Engineer: The target is bacterial holo-[acyl-carrier-protein] synthase: MAVSGVGVDLVQVKRIEAMFNRFPDRVRNRIFTSAEVEFCEGIAGKYLSYAGRFAAKEAFAKALGTGLRGVIGWQEIEICDNERSRPTIKVKGRAQEYLGKRKVHLSITHLPDYAAAVVVIED

The starting design is a 74-residue minibinder: DDEDEGAIPILAVILRQEIIGGDPDDAKEMVKSLKKKVVKRLIKETESDKKRAEKAGNKYAVKVADELLKILKS

This is the structural model for those sequences.
Amino acid sequence: MAVSGVGVDLVQVKRIEAMFNRFPDRVRNRIFTSAEVEFCEGIAGKYLSYAGRFAAKEAFAKALGTGLRGVIGWQEIEICDNERSRPTIKVKGRAQEYLGKRKVHLSITHLPDYAAAVVVIED
Amino acid sequence: DDEDEGAIPILAVILRQEIIGGDPDDAKEMVKSLKKKVVKRLIKETESDKKRAEKAGNKYAVKVADELLKILKS
Repeated sequence: MAVSGVGVDLVQVKRIEAMFNRFPDRVRNRIFTSAEVEFCEGIAGKYLSYAGRFAAKEAFAKALGTGLRGVIGWQEIEICDNERSRPTIKVKGRAQEYLGKRKVHLSITHLPDYAAAVVVIED
Repeated sequence: DDEDEGAIPILAVILRQEIIGGDPDDAKEMVKSLKKKVVKRLIKETESDKKRAEKAGNKYAVKVADELLKILKS
């Protein structure tokens, strides 16, 4: 078993909140899946949760490799909360094609003003 | 403190997602609402991303970056 990619990202919560306020429909429709929006809107501290998901998607794109960051469809990446364990990543479409059969590991941590995510892709 | 300016990396992601999965006219509309200083910063960010895509040999990423640059510079 070998690590084939690693990605890390930090996201300021207030920057995510600002983009929701400035471009609400675009953020909802282009960045997050409907399931992610439904989950985040149902909890306290929603912008921290949105920031974590943004960081996770960015970290995933980084882990896939140089040059893929700007072209992965973010609607094709969904961060899924599991009530009993840490969140997971579900991918489809072009993101799945780039990922292939490799396994993806995700960890998200939340601070008062930031969310951070690390993604590890292993063969 | 201009919130758009502080969120350049996030704005860049939104704009690219409009091109990849949406209508380029939606990206044009978004750019029209941005201050010139923000647009200049987005051009610089996009040119940097294009260089990385070229080094990686990713033609599709280069094409998306070029399309965004055309919109930002228009």

What does the site look like?

Analyst: Structures and outcomes here are all model predictions, so experiments might show something different. The target offers a hydrophobic patch of I16, M19, F23, I31, F54 and W74, bordered by R15, R22, R26 and R30. The binder lays its first helix across this patch, with its second beside target F23 and R26. Its third and fourth helices approach the target's T66 to V71 stretch.

Engineer: Each step edits the template, the best binder so far. Does A27G leave binding unchanged?

Analyst: Yes, predicted binding is about the same, and the template stays. Binder A27, in helix 2, only grazes target R26, and glycine makes no steady contact. Binder D26 loses its salt bridge to target R30, apparently at little cost.

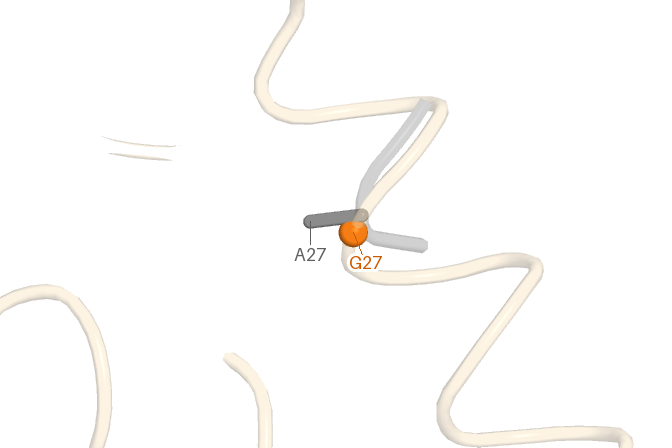
A27G, with no target residue near enough to draw; close-ups show the old side chain in gray, the new in orange and target residues in blue. In every panel, a dashed line is a polar contact in that particular model; the text counts only contacts that most of the models share.

Engineer: Does I10V with M30Q sacrifice binding strength?

Analyst: Yes, predicted strength falls sharply, and no reliable bound arrangement emerges. Binder I10 in helix 1 nestles among target R15, I16, M19 and F54, while M30 in helix 2 lies against target F23 and R26. Valine is shorter and glutamine more polar, so either could weaken the hydrophobic packing.

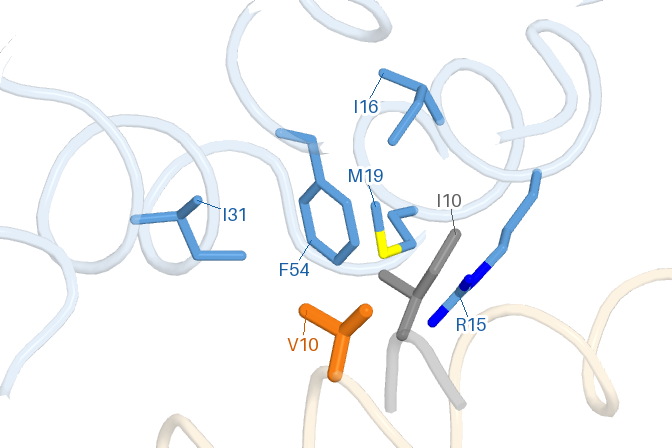
I10V with target R15, I16, M19, I31 and F54.

Engineer: Would you expect V13I with M30I to loosen the binder's hold?

Analyst: Yes, the modelled hold loosens. Binder residue 13, in helix 1, still meets target F54 and W74, and residue 30 still meets target F23 and R26. However, binder A7 loses target R15 and binder I10 loses target I16. The new shapes may seat the binder less well, though neither edit can be singled out.

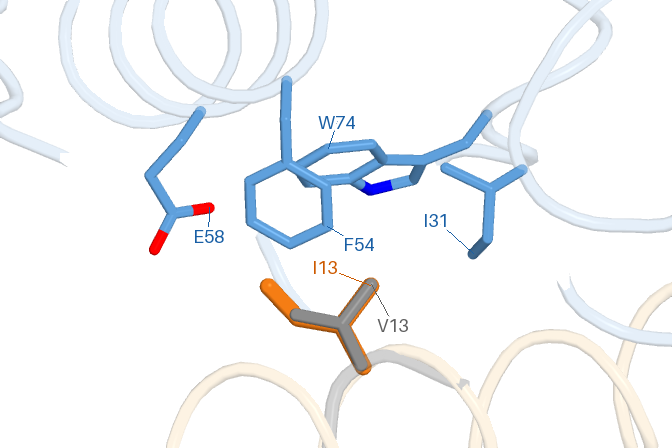
V13I with target I31, F54, E58 and W74.

Engineer: True or false: V13Y makes this a weaker binder.

Analyst: True, it is predicted to be far weaker, with no convincing placement on the target. The space that valine fills against target F54 and W74 is probably too tight for a large ring with a polar tip.

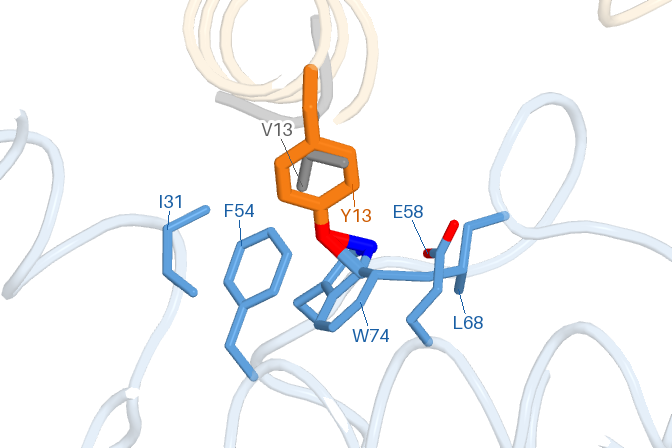
V13Y with target I31, F54, E58, L68 and W74.

Engineer: Does Q17I help or hurt?

Analyst: It hurts badly in the prediction, leaving the binding mode uncertain. Binder Q17, in helix 1, rests against target I31, G73 and W74 and hydrogen-bonds to the backbone of target I72 and W74. Isoleucine has no amide to make those bonds, which likely anchor the helix.

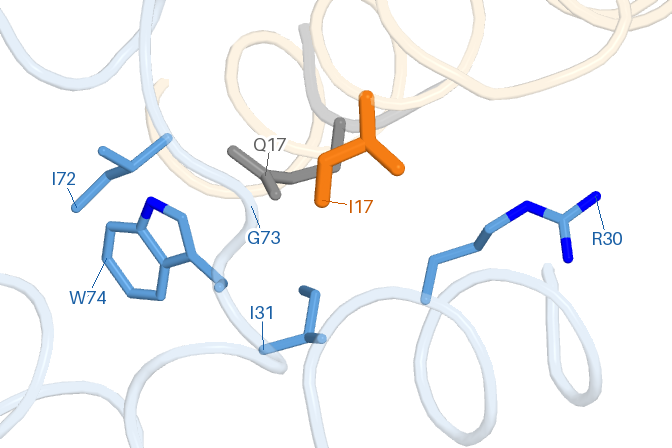
Q17I with target R30, I31, I72, G73 and W74.

Engineer: Does R16Y with A27G reduce binding?

Analyst: Yes, computed binding drops steeply, and no trustworthy complex forms. Binder R16, in helix 1, lies against target G70. Since A27G alone is tolerated, suspicion falls on R16Y or the combination. A rigid ring may fit that loop less well than a flexible arginine.

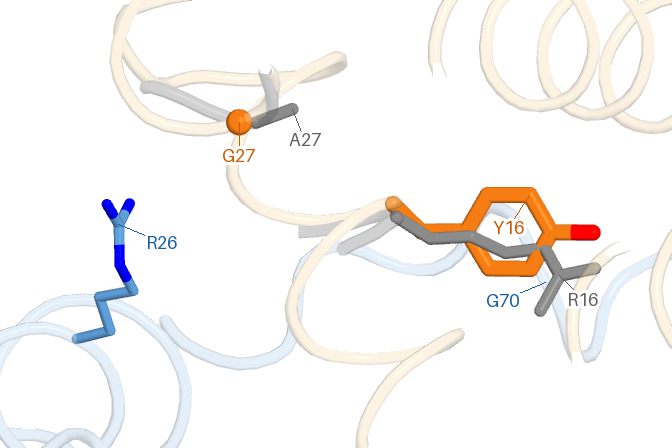
R16Y and A27G laid onto the template's pose, with target R26 and G70.

Engineer: Does A7S leave binding unchanged?

Analyst: No, predicted binding goes up, and this becomes the template. Alanine in helix 1 touches target R15 and M19, whereas serine keeps only M19. Farther off, binder D49 gains a salt bridge to target R69 and binder N58 a hydrogen bond to the backbone of target T66, while binder D26 loses its bridge to target R30. The benefit may come from slight reseating, since the local contacts don't explain it.

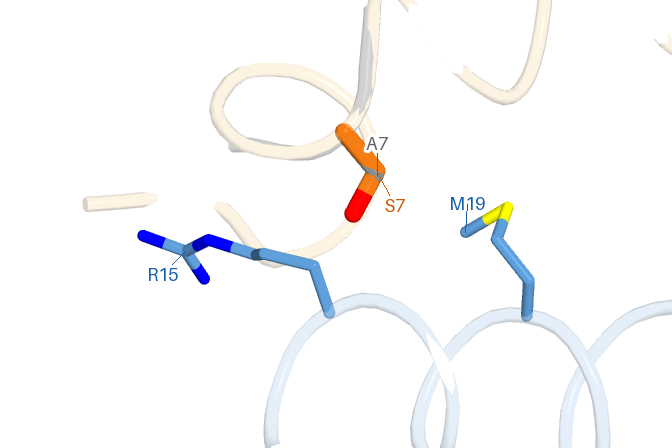
A7S with target R15 and M19.

Engineer: Does E3P sacrifice binding strength?

Analyst: No, modelled strength improves, so P3 joins S7 in the template. The glutamate leans on target A18, while proline only brushes target R15, A18 and M19. Binder D26 regains its salt bridge to target R30. Proline often suits the start of a helix, so it may steady helix 1.

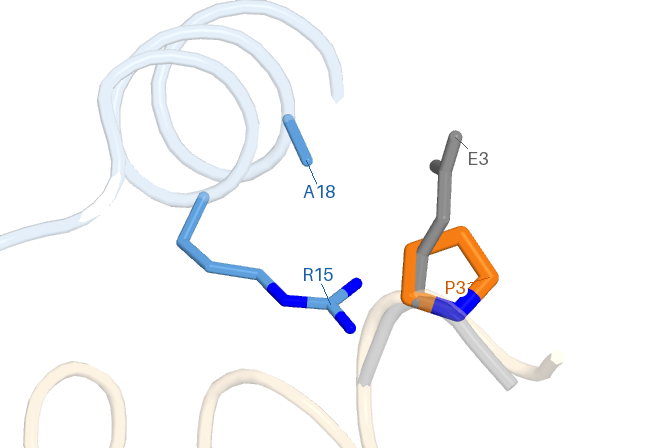
E3P with target R15 and A18.

Engineer: Would you expect P3D with A61L to loosen the hold?

Analyst: Yes, the predicted hold loosens greatly. The aspartate forms salt bridges with target K14 and R15. In helix 4, where alanine skims target G67, L68 and V71, leucine presses on target G70 and V71. Meanwhile binder G6, I14 and R16 lose contacts with target R15, R26 and G70, respectively. The new interactions may come at the expense of helix 1's fit.

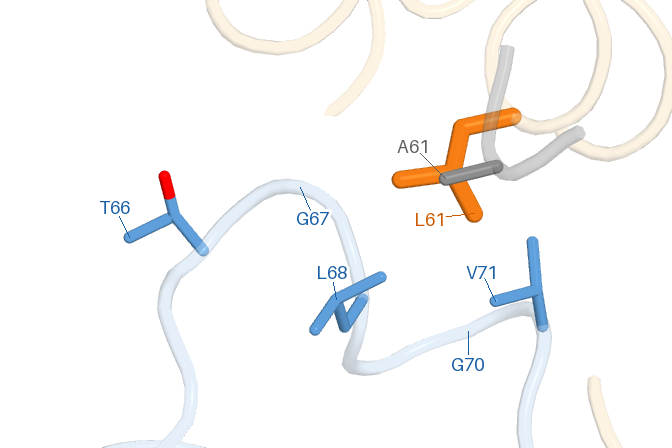
A61L with target T66, G67, L68, G70 and V71.

Engineer: True or false: E18A makes this a weaker binder.

Analyst: False; computed binding barely shifts, and the template stays. Binder E18, in helix 1, forms salt bridges with target R26 and R30, whereas alanine just rests against R30. Binder D26 picks up a bridge to target R26, which may compensate.

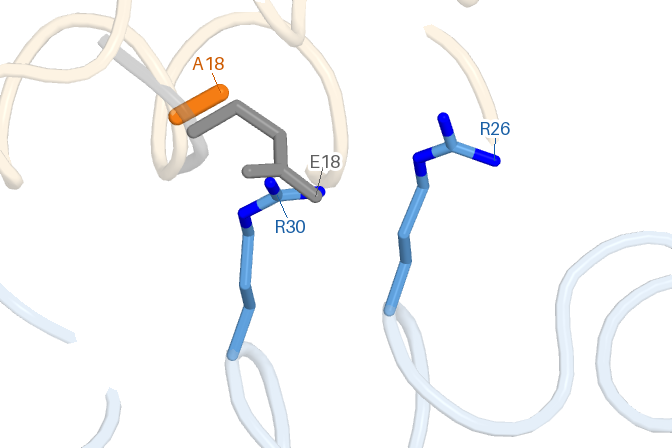
E18A with target R26 and R30.

Engineer: Does M30R help or hurt?

Analyst: It hurts severely, by the prediction, and the binder finds no dependable position. Methionine gives target F23 and R26 a flexible, nonpolar partner. Arginine would put a positive charge beside both, probably spoiling the packing and repelling R26.

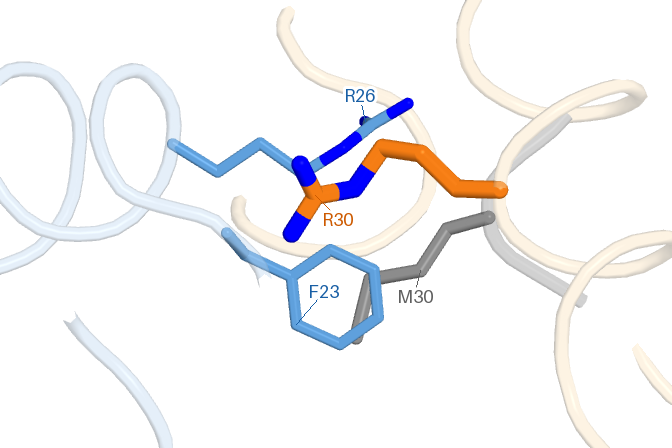
M30R laid onto the template's pose, with target F23 and R26.

Engineer: Does A61L alone reduce binding?

Analyst: Yes, it greatly reduces predicted binding, and the docking becomes uncertain. Alanine sits just within reach of target G67, L68 and V71, so leucine likely crowds that stretch. This edit could therefore account for the loss seen alongside P3D.

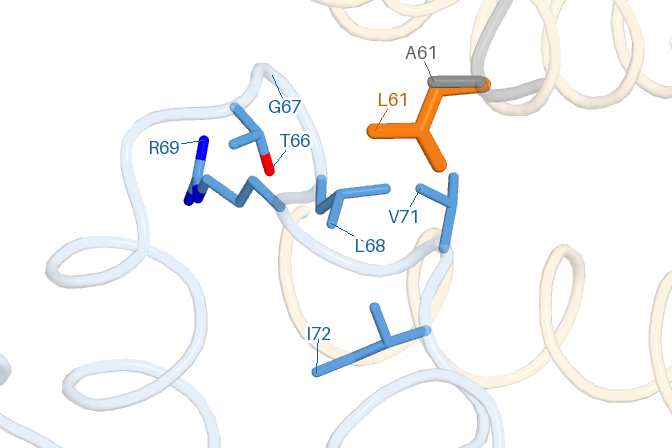
A61L laid onto the template's pose, with target T66 through R69, V71 and I72.

Engineer: Does A27L leave binding unchanged?

Analyst: No, modelled binding goes far down, with no well-defined complex. Binder A27 hardly reaches target R26, and glycine is tolerated there, so the position seems to need smallness. Leucine may collide with R26 or disturb the binder's own helix packing.

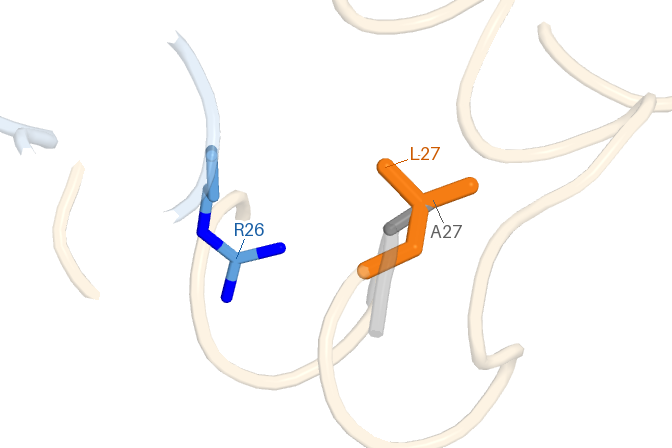
A27L laid onto the template's pose, with target R26.

Engineer: Does L11I with E18A sacrifice binding strength?

Analyst: No, predicted strength improves, and both edits enter the template. In helix 1, leucine touches target M19 and F23, while isoleucine keeps only M19. A18 again gives up the glutamate's salt bridges, but target R30 gains a bridge from binder D23 and contact with binder Q17. E18A alone changes little, which points to L11I or the pairing, perhaps through a subtle shift of the helix.

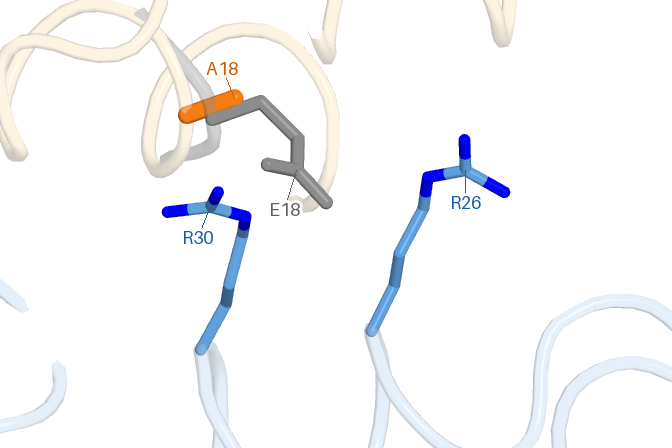
E18A with target R26 and R30.

Engineer: Would you expect G6D with D26E to loosen the hold?

Analyst: Yes, it loosens in the model. Glycine in helix 1 only grazes target R15, and aspartate adds a salt bridge to it. In helix 2, E26 keeps the bridges that D26 makes to target R26 and R30. Binder A18 loses touch with target R30, but the contacts don't clearly explain the decline or say which edit causes it.

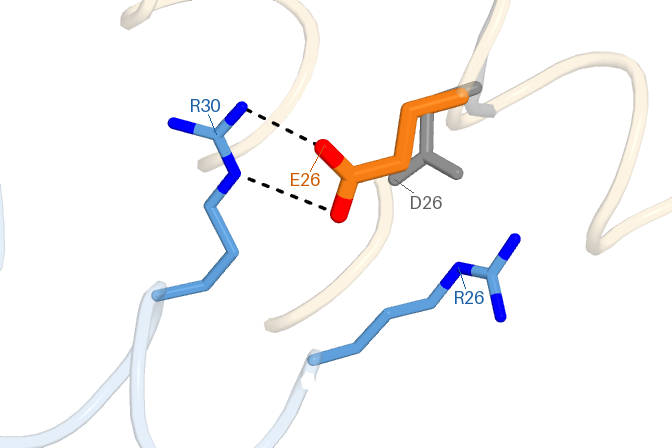
D26E with target R26 and R30.

Engineer: True or false: S33E makes this a weaker binder.

Analyst: True, it is expected to be much weaker, and the binder shifts on the target. Binder S33, in helix 2, has a backbone hydrogen bond with target R22. Glutamate instead forms a salt bridge with target R15, and binder R52 leaves target T66. The longer, charged side chain seems to favor a poorer placement.

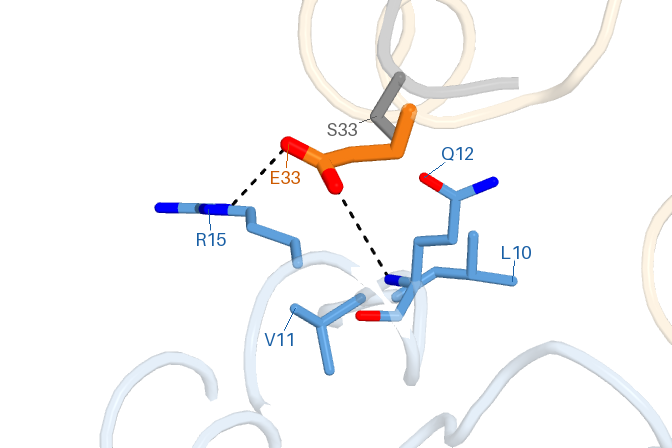
S33E, with the old binder laid onto the new pose, beside target L10, V11, Q12 and R15.

Engineer: Does I20M with R52T help or hurt?

Analyst: Neither; predicted binding is about level, so the template stays. In helix 1, methionine keeps isoleucine's contact with target V71 and adds target I72. In helix 3, threonine still meets target T66 and removes a positive charge near target R69. Both look sensible chemically, yet together they bring no clear gain.

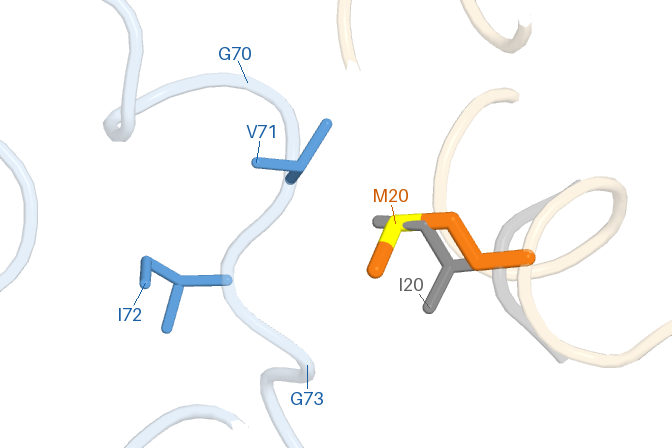
I20M with target G70, V71, I72 and G73.

Engineer: Does I10S reduce binding?

Analyst: Yes, computed binding falls drastically, and no credible bound position remains. A small, polar serine probably cannot fill the space among target R15, I16, M19 and F54. This isolates binder position 10 and suggests that it needs hydrophobic bulk.

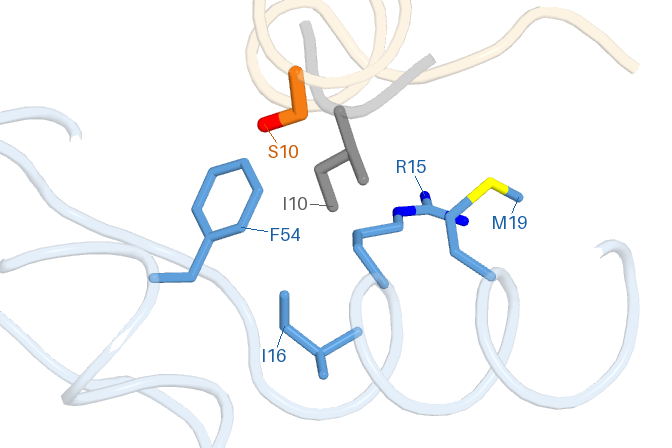
I10S laid onto the template's pose, with target R15, I16, M19 and F54.

Engineer: Does R52K leave binding unchanged?

Analyst: Yes, it is essentially unchanged in the prediction, and the edit is not kept. Lysine maintains the contact with target T66 without arginine's close approach to target R69. As the threonine variant also suggests, that repulsion probably costs little.

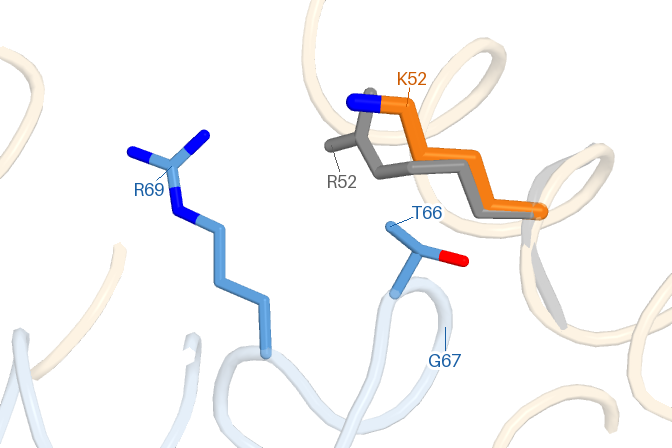
R52K with target T66, G67 and R69.

Engineer: Which design comes out best overall?

Analyst: The template carrying E3P, A7S, L11I and E18A, which has a confidently modelled interface and is predicted to bind far better than the start: DDPDEGSIPIIAVILRQAIIGGDPDDAKEMVKSLKKKVVKRLIKETESDKKRAEKAGNKYAVKVADELLKILKS

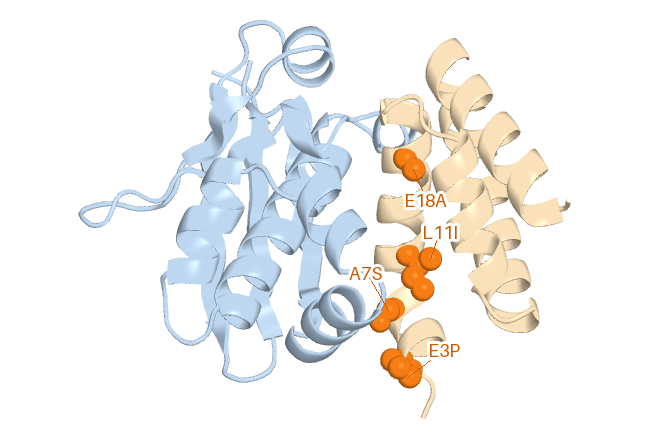
The final complex, with the target pale blue, the binder pale orange and side chains that differ from the start as orange spheres.

Engineer: So what does this target want from a binder?

Analyst: The predictions favor a closely fitted hydrophobic face with a polar anchor. On the binder, that means isoleucine at 10 against target I16, M19 and F54, a compact valine at 13 against target F54 and W74, and methionine at 30 against target F23 and R26. Glutamine at 17 supplies the anchor, bonding to the backbone of target I72 and W74.

Around that core, they favor small residues at binder positions 27 and 61, serine at 7 and 33, proline at 3, and isoleucine at 11 paired with alanine at 18. Binder R16 is probably worth keeping, while position 52 looks tolerant. Binder D4, D23, D26 and D49 pair with the target's bordering arginines, but an added salt bridge does not guarantee a gain, as each variant that reaches target R15 with a new acid fares worse.

They disfavor bulky replacements at binder positions 13, 27 and 61, a small polar residue at 10, a positive charge at 30, and loss of the amide at 17.